Replacements in a minibinder against a phasin domain-containing protein

Target, a phasin domain-containing protein from Actibacterium: MSTKTPLSIFPAGDTEGFSALSTFGTSIMENMGRYGTEVVEFMSLRLQEDFKTQHELMQCRDMSKLAEIQSRYLKTAMDQYSAETGKLMKMGTEIFGDAFKNAKS

Starting minibinder: MSEEEALEEVEREIERGPRERRIRARALLRMFLQDPGMLAEFLAAQGYSPRRTRRIVRRKFRFNVRIVREMLKEN

Predicted complex (target, then binder):
């Protein structure tokens, strides 16, 4: 008899089934910690770029160079979002692979 | 306070400053207004729900507005 509970994703059952689901959940939580840390560090990097750009504008003595600062900021942002997407995709592949291997244990 | 009200308030603060500070602050704000779209697109690619995406983008925008205000304080 399957039973649904709003706060549990682990069915009541045998020890091996519970252990496998528990191991799977622990692996996901550990790798979500890596994922969460990476996202936080990326957002910090983005904020650092924002502060850097503020300082560049404050120190810019040639107003004709403002367009160059803008172009660099936007290119850097586009590059950083693209690179981070690739990095997170790689981490996602590793998380799925690790979870699968651990669930078999 | 809505993001529109926060933006209008910053724009009023910018207009009160000296000419060179206004030019720099407008440039920075214009650059920061480009980031919300890129961030939203990035978060959607990661599978974030529309609601979670809006929340994160709004928080980032509030930080960016604060950065512009700090520029205005530094002369």
């Amino acid at each position: 008899m399957s039973t649904k509970t709003p706060l549990s994703i682990f069915p009541a059952g045998d020890t091996e089934g519970f252990s496998a689901l528990s191991t799977f959940g622990t692996s996901i939580m550990e790798n979500m910690g890596r994922y969460g840390t990476e996202v936080v560090e990326f957002m910090s990097l983005r904020l650092q770029e924002d502060f850097k750009t503020q300082h560049e504008l404050m120190q810019c003595r040639d107003m004709s160079k403002l367009a160059e600062i803008q172009s660099r900021y936007l290119k850097t942002a586009m590059d950083q979002y693209s690179a981070e997407t690739g990095k997170l995709m790689k981490m996602g592949t590793e998380i799925f692979g690790d979870a699968f291997k651990n669930a078999k244990s | 306070m809505s993001e529109e009200e926060a933006l209008e308030e910053v724009e009023r603060e910018i207009e009160r400053g000296p000419r060179e500070r206004r030019i720099r602050a407008r440039a920075l704000l214009r650059m920061f207004l480009q980031d919300p779209g890129m961030l939203a697109e990035f978060l959607a690619a990661q599978g974030y729900s529309p609601r979670r995406t809006r929340r994160i983008v709004r928080r980032k925008f509030r930080f960016n507005v604060r950065i512009v205000r700090e520029m205005l304080k530094e002369n």

All structures and outcomes here are computer predictions, not measurements.

Mutant 1. The starting design is the first template, meaning the best design so far. Binder Q34, in helix 2, packs against target L74. What does Q to L at position 34 do?

Result: The mutant scores below the template. Leucine still meets L74. Binder A27 gains packing and a backbone hydrogen bond with target Q70, while binder L28 loses target T53. These shifts do not clearly explain the drop.

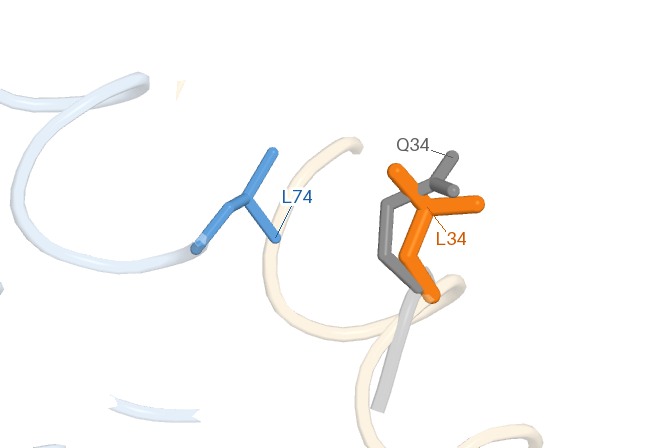
Q to L at binder position 34 beside target L74, with the old side chain gray, the new one orange and the target blue. The close-ups each come from a single predicted structure, whose polar contacts are dashed; the text follows the consensus of the predictions, so the two can differ.

Mutant 2. Binder M31, in helix 2, lies against target T53, L57, Q70 and Y73. How does M to F at position 31 fare?

Result: It scores far below the template, and the model cannot place the binder reliably. A flexible methionine can thread between these residues, whereas a broad, rigid ring probably does not fit.

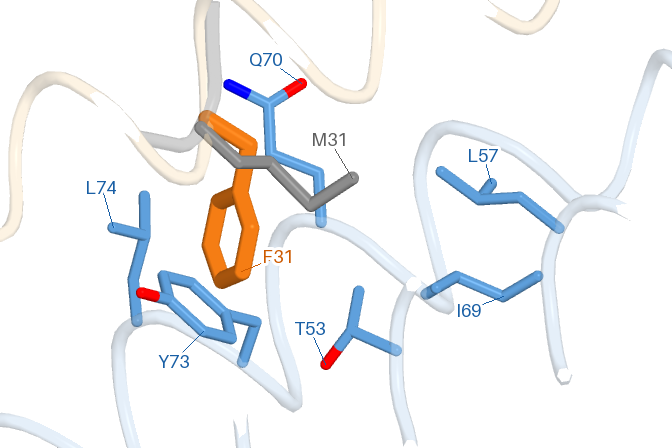
M to F at position 31, overlaid on the template's pose near target T53, L57, Q70 and Y73.

Mutant 3. Binder R24 touches target L57 and hydrogen bonds to the backbone of L57 and C60. Binder M38 meets target A77, M78 and Y81, binder F42 meets target F42, Y81, E84 and L88, and the binder's loop residue Y48 grazes target V39. What follows from R to E at position 24, M to N at 38, F to L at 42 and Y to L at 48?

Result: The mutant scores far below the template, with no dependable binding arrangement. Lost hydrogen bonds and reduced nonpolar packing are both plausible causes, but no single replacement can be blamed.

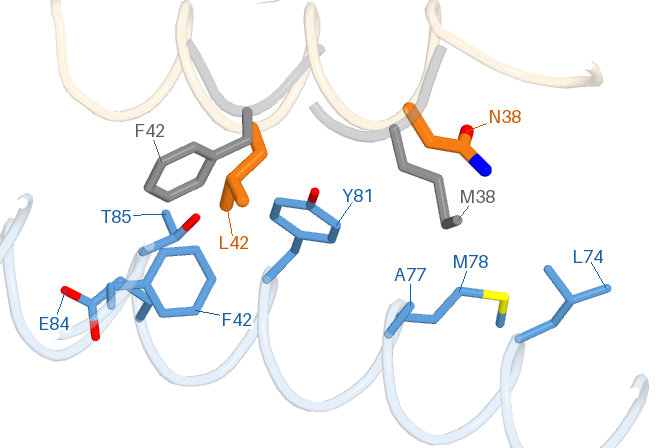
F to L at 42 and M to N at 38, overlaid on the template's pose near target F42, M78 and Y81.

Mutant 4. In binder helix 2, E20 grazes target M63, I23 grazes M63 and L66, M38 covers A77, M78 and Y81, and L39 meets M43 and Y81. What happens with E to G at position 20, I to K at 23, M to F at 38 and L to A at 39?

Result: The mutant scores about level with the template, which stays. G20 has no lasting contact, K23 reaches target L66, and F38 keeps the methionine's partners. A39 retains only Y81, but binder F42 picks up target M43, perhaps compensating for the smaller side chain.

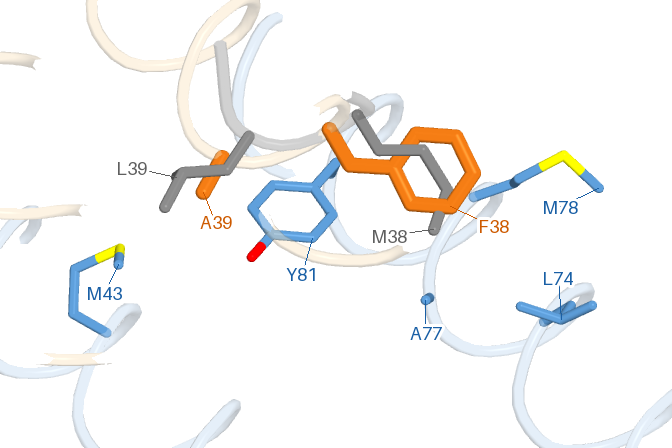
M to F at 38 and L to A at 39, with target M43, A77, M78 and Y81.

Mutant 5. Binder Q46, in helix 2, rests on target L88. What is the effect of Q to W at position 46?

Result: There is little change, and the template stands. Tryptophan touches target Y35 as well as L88, but binder M38 loses target A77 and M78. The gain and loss may cancel.

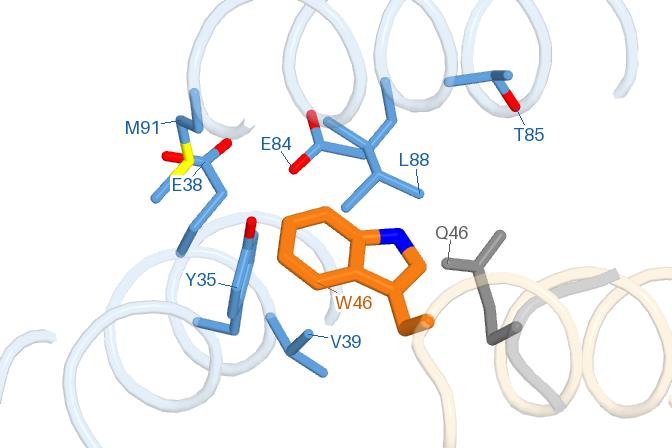
Q to W at position 46, with target residues including Y35 and L88.

Mutant 6. Binder F63, in helix 3, packs against target L47. How does F to R at position 63 compare?

Result: The two score about the same, so phenylalanine stays. Arginine also lies on L47, probably using the nonpolar stretch of its side chain. Binder L28 loses target T53 and binder K60 loses L47, at little apparent cost.

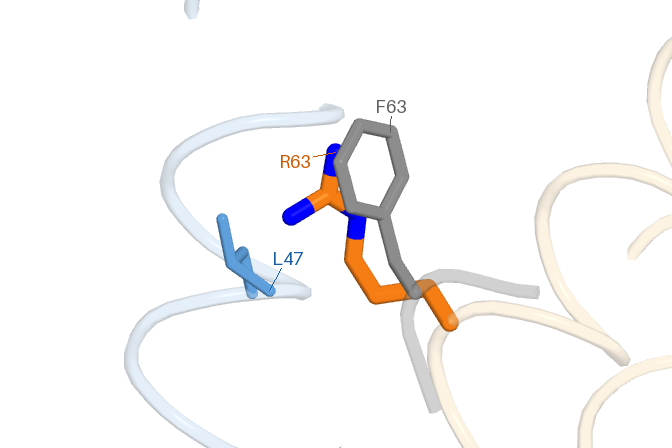
F to R at position 63, beside target L47.

Mutant 7. Binder I23 grazes target M63 and L66, R30 grazes Q70, and L39 meets M43 and Y81. In helix 3, binder I67 touches target F51 and Q54, with a backbone hydrogen bond to Q54. What comes of I to L at position 23, R to Q at 30, L to I at 39 and I to V at 67?

Result: The mutant roughly ties with the template and is not kept. L23 packs on target M63, Q30 hydrogen bonds to Q70, and binder A27 gains L57 and Q70. Against that, I39 keeps only Y81 and V67 only F51, so contacts seem to be traded without net benefit.

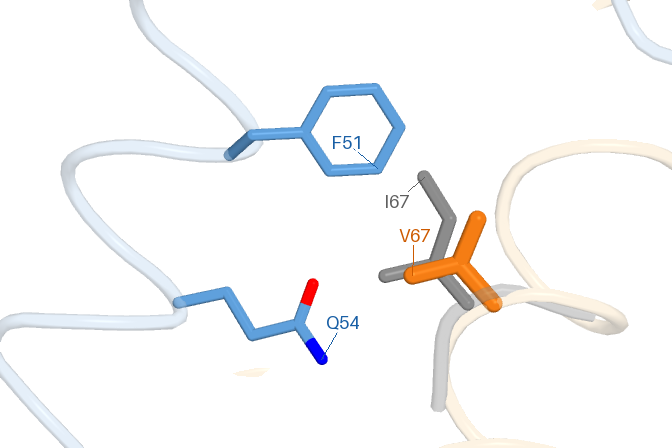
I to V at position 67 near target F51 and Q54, with the template overlaid on the mutant's pose.

Mutant 8. Binder M71, late in helix 3, lies against target Q54, L57 and M58. What does M to F at position 71 do?

Result: This mutant scores above the template and takes its place. Phenylalanine keeps the same partners, although binder R24 loses its hydrogen bond to the backbone of target C60. The ring probably covers the nonpolar L57 and M58 more fully.

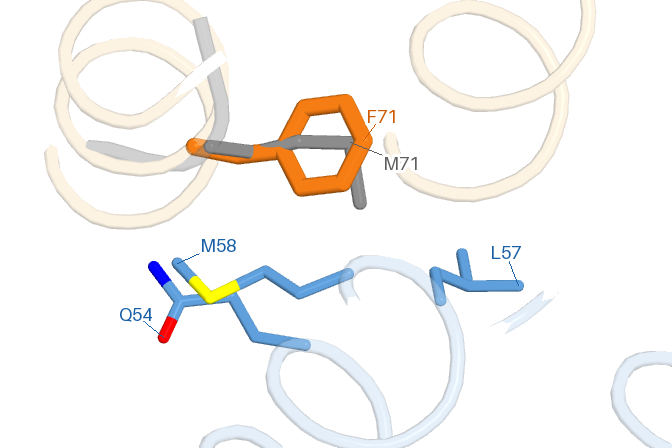
M to F at position 71 near target Q54, L57 and M58, with the earlier binder overlaid on the mutant's pose.

Mutant 9. In the template, now carrying F71, binder I23 touches target M63, Y48 grazes V39, and F63 has no lasting contact. Binder K60 packs on target L47 and forms a salt bridge with D50. How do I to P at position 23, Y to T at 48, K to R at 60 and F to E at 63 fare together?

Result: They score below the template. P23 still touches M63, while T48 and E63 make no stable contact. R60 keeps the salt bridge but presses against the positive target R46. Binder N64 loses its hydrogen bond to target D50, and binder D35 sits near that same acid. Charge repulsion may contribute, as may proline straining helix 2.

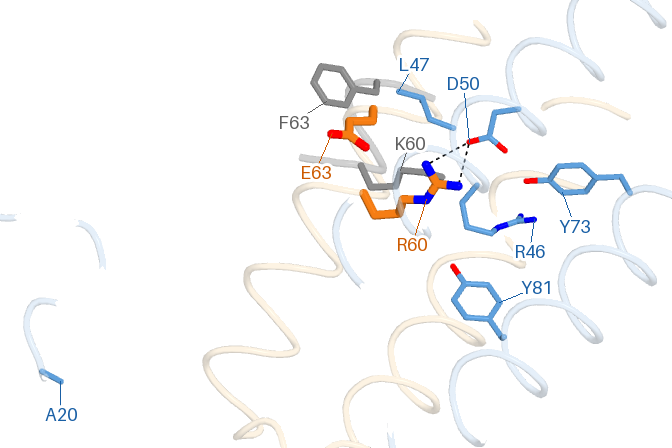
K to R at 60 and F to E at 63, with target R46, L47 and D50.

Mutant 10. Binder R59, in helix 3, has no persistent contact with the target. What happens with R to V at position 59?

Result: The mutant scores about even with the template, which remains. Valine makes no lasting contact either, which probably explains the indifference.

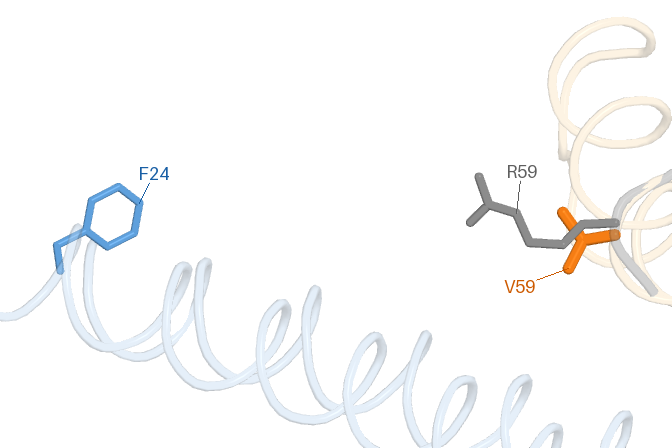
R to V at position 59, with target F24.

Mutant 11. Binder F42 meets target F42, Y81, E84 and L88. Binder Y48 grazes target V39, R59 has no regular partner, and E74 rests on M58. What follows from F to M at position 42, Y to F at 48, R to V at 59 and E to Q at 74?

Result: The mutant scores above the template, and all these replacements are carried forward. M42 adds target T85 to the old partners, F48 reaches M32, V59 packs on F24 and M43, and Q74 keeps M58. Binder I56 gains target M43, though binder L39 loses it and binder M31 loses L57. Broader nonpolar packing may explain the gain. V59 made no difference alone, so any benefit from it seems to depend on the other replacements.

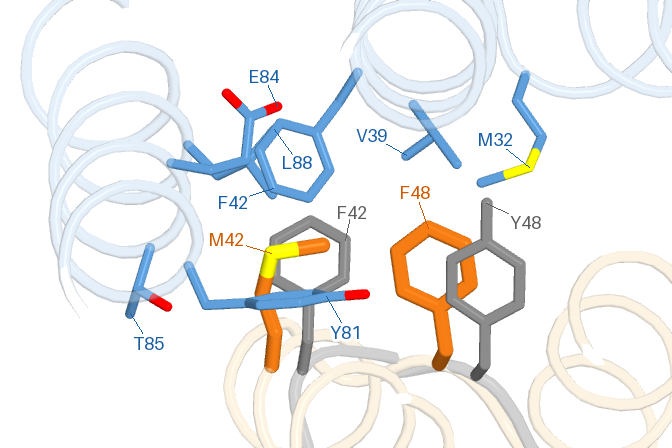
F to M at 42 and Y to F at 48, with target M32, F42, Y81, T85 and L88.

Mutant 12. Binder M31 now touches target T53, Q70 and Y73, and L39 touches Y81. In binder helix 3, R55 grazes target F24, S27 and I28, and E70 grazes Q54. What do M to L at position 31, L to I at 39, R to F at 55 and E to R at 70 produce?

Result: The combination scores far below the template. L31 trades target T53 for L74, I39 keeps Y81, F55 meets S27, and R70 has no stable contact. I39 was tolerated in mutant 7, while position 31 was sensitive in mutant 2. That makes the branched L31 a suspect, though its effect is not isolated.

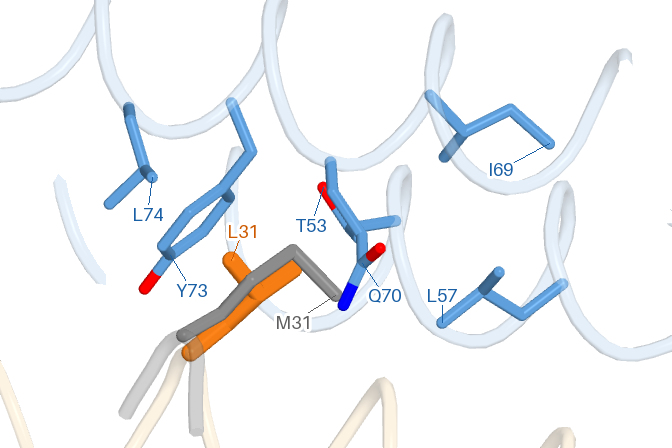
M to L at position 31, with target T53, Q70, Y73 and L74.

Mutant 13. Binder M42 sits among target F42, Y81, E84, T85 and L88. What is the effect of M to E at position 42?

Result: The mutant scores far below the template, and its placement is uncertain. Glutamate would put a charge in a largely nonpolar site, next to the negative E84, which probably disrupts the packing.

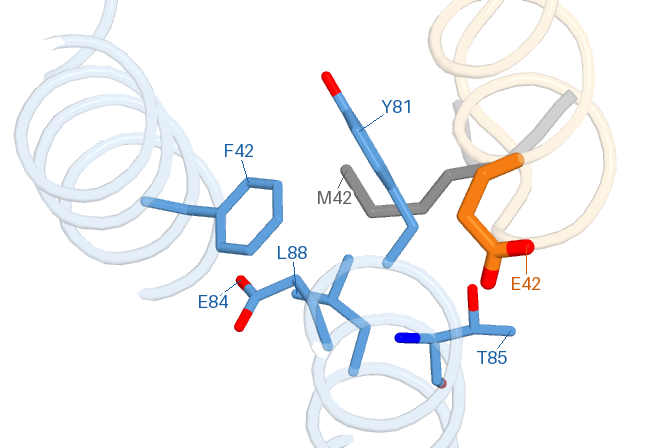
M to E at position 42, overlaid on the template's pose near target F42, Y81, E84, T85 and L88.

Mutant 14. Binder M38 covers target A77, M78 and Y81, L39 touches Y81, and I56 meets F24, I28 and M43. Binder K60 lies on target R46 and L47 and pairs with D50. How do M to F at position 38, L to N at 39, I to L at 56 and K to R at 60 compare?

Result: Far below the template is where they score, with no trustworthy model of the complex. F38 was tolerated in mutant 4. A polar N39 against Y81, or R60 crowding R46 as in mutant 9, could be responsible, but L56 cannot be excluded.

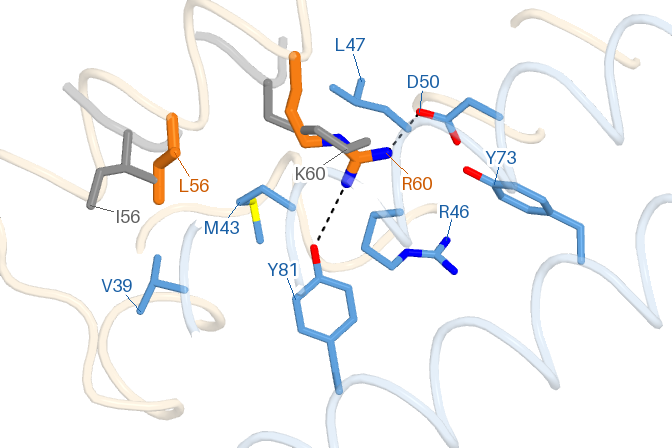
K to R at 60 and I to L at 56, with target M43, R46, L47 and D50.

Mutant 15. Binder E70, in helix 3, only brushes target Q54. What does E to D at position 70 do?

Result: It scores much like the template, which is retained. Aspartate keeps the charge and the slight contact, so length seems to matter little here.

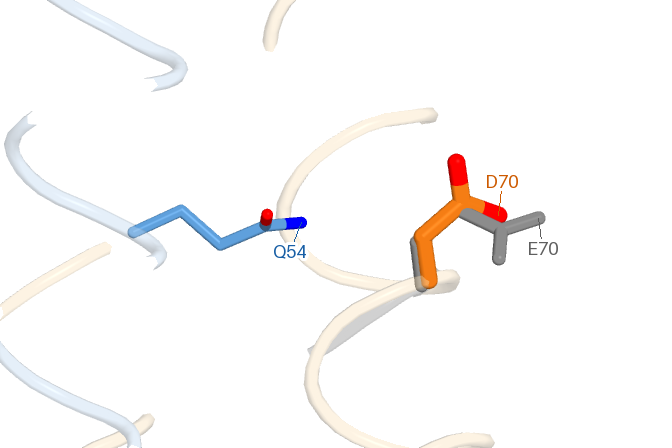
E to D at position 70, beside target Q54.

Mutant 16. Binder E20 grazes target C60 and R61, A27 packs on L66 and Q70, L39 touches Y81, and the terminal N75 brushes M58. What comes of E to P at position 20, A to L at 27, L to Q at 39 and N to D at 75?

Result: The mutant scores far below the template and cannot be positioned with confidence. Leucine may overfill the alanine's space, glutamine makes position 39 polar, and proline may distort the helix. These possibilities cannot be separated.

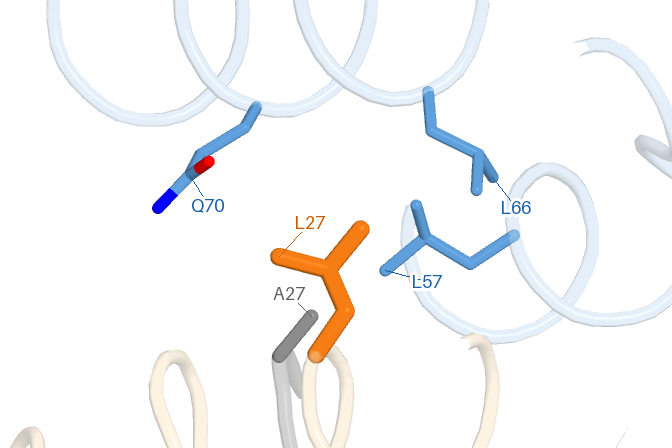
A to L at position 27, with target L57, L66 and Q70.

The best design is mutant 11, which scores far above the start and has a confidently predicted interface. It carries M to F at position 71, F to M at 42, Y to F at 48, R to V at 59 and E to Q at 74.

Final sequence: MSEEEALEEVEREIERGPRERRIRARALLRMFLQDPGMLAEMLAAQGFSPRRTRRIVRVKFRFNVRIVREFLKQN

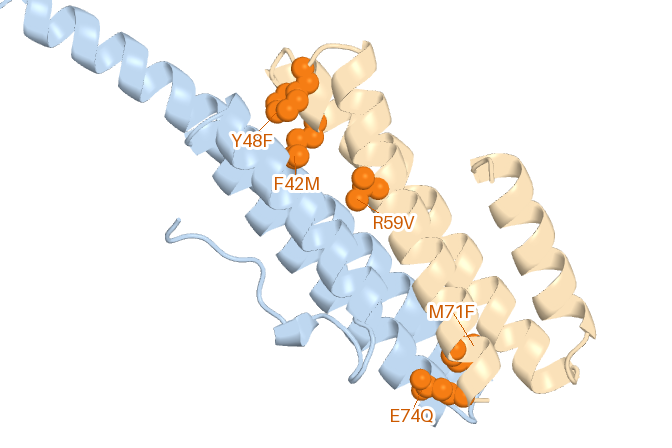
The whole final complex, with the target pale blue, the binder pale orange and the side chains that differ from the start as orange spheres.

The predictions favor a largely nonpolar face along binder helices 2 and 3. In helix 2, they favor flexible methionine at 31 against target T53, Q70 and Y73, flanked by L28 and F32. Nonpolar side chains at 38, 39 and 42 surround target Y81, with methionine or phenylalanine accepted at 38 and 42. In helix 3, phenylalanine at 71, over target L57 and M58, gives the only gain traced to a single replacement. Binder F48, I56 and V59 extend the packing to target M32, F24, I28 and M43, while binder F63 and I67 cover target L47 and F51.

The modelled polar anchors are binder K60 and N64 on target D50, binder D35 on target Y81, binder R66 on target D14, and binder R24 on the backbone of target L57.

Above all, the predictions disfavor phenylalanine at 31 and glutamate at 42. Leucine at 27 or 31, polar residues at 38 or 39, arginine at 60 and proline in helix 2 also call for caution, though they appear only alongside other replacements.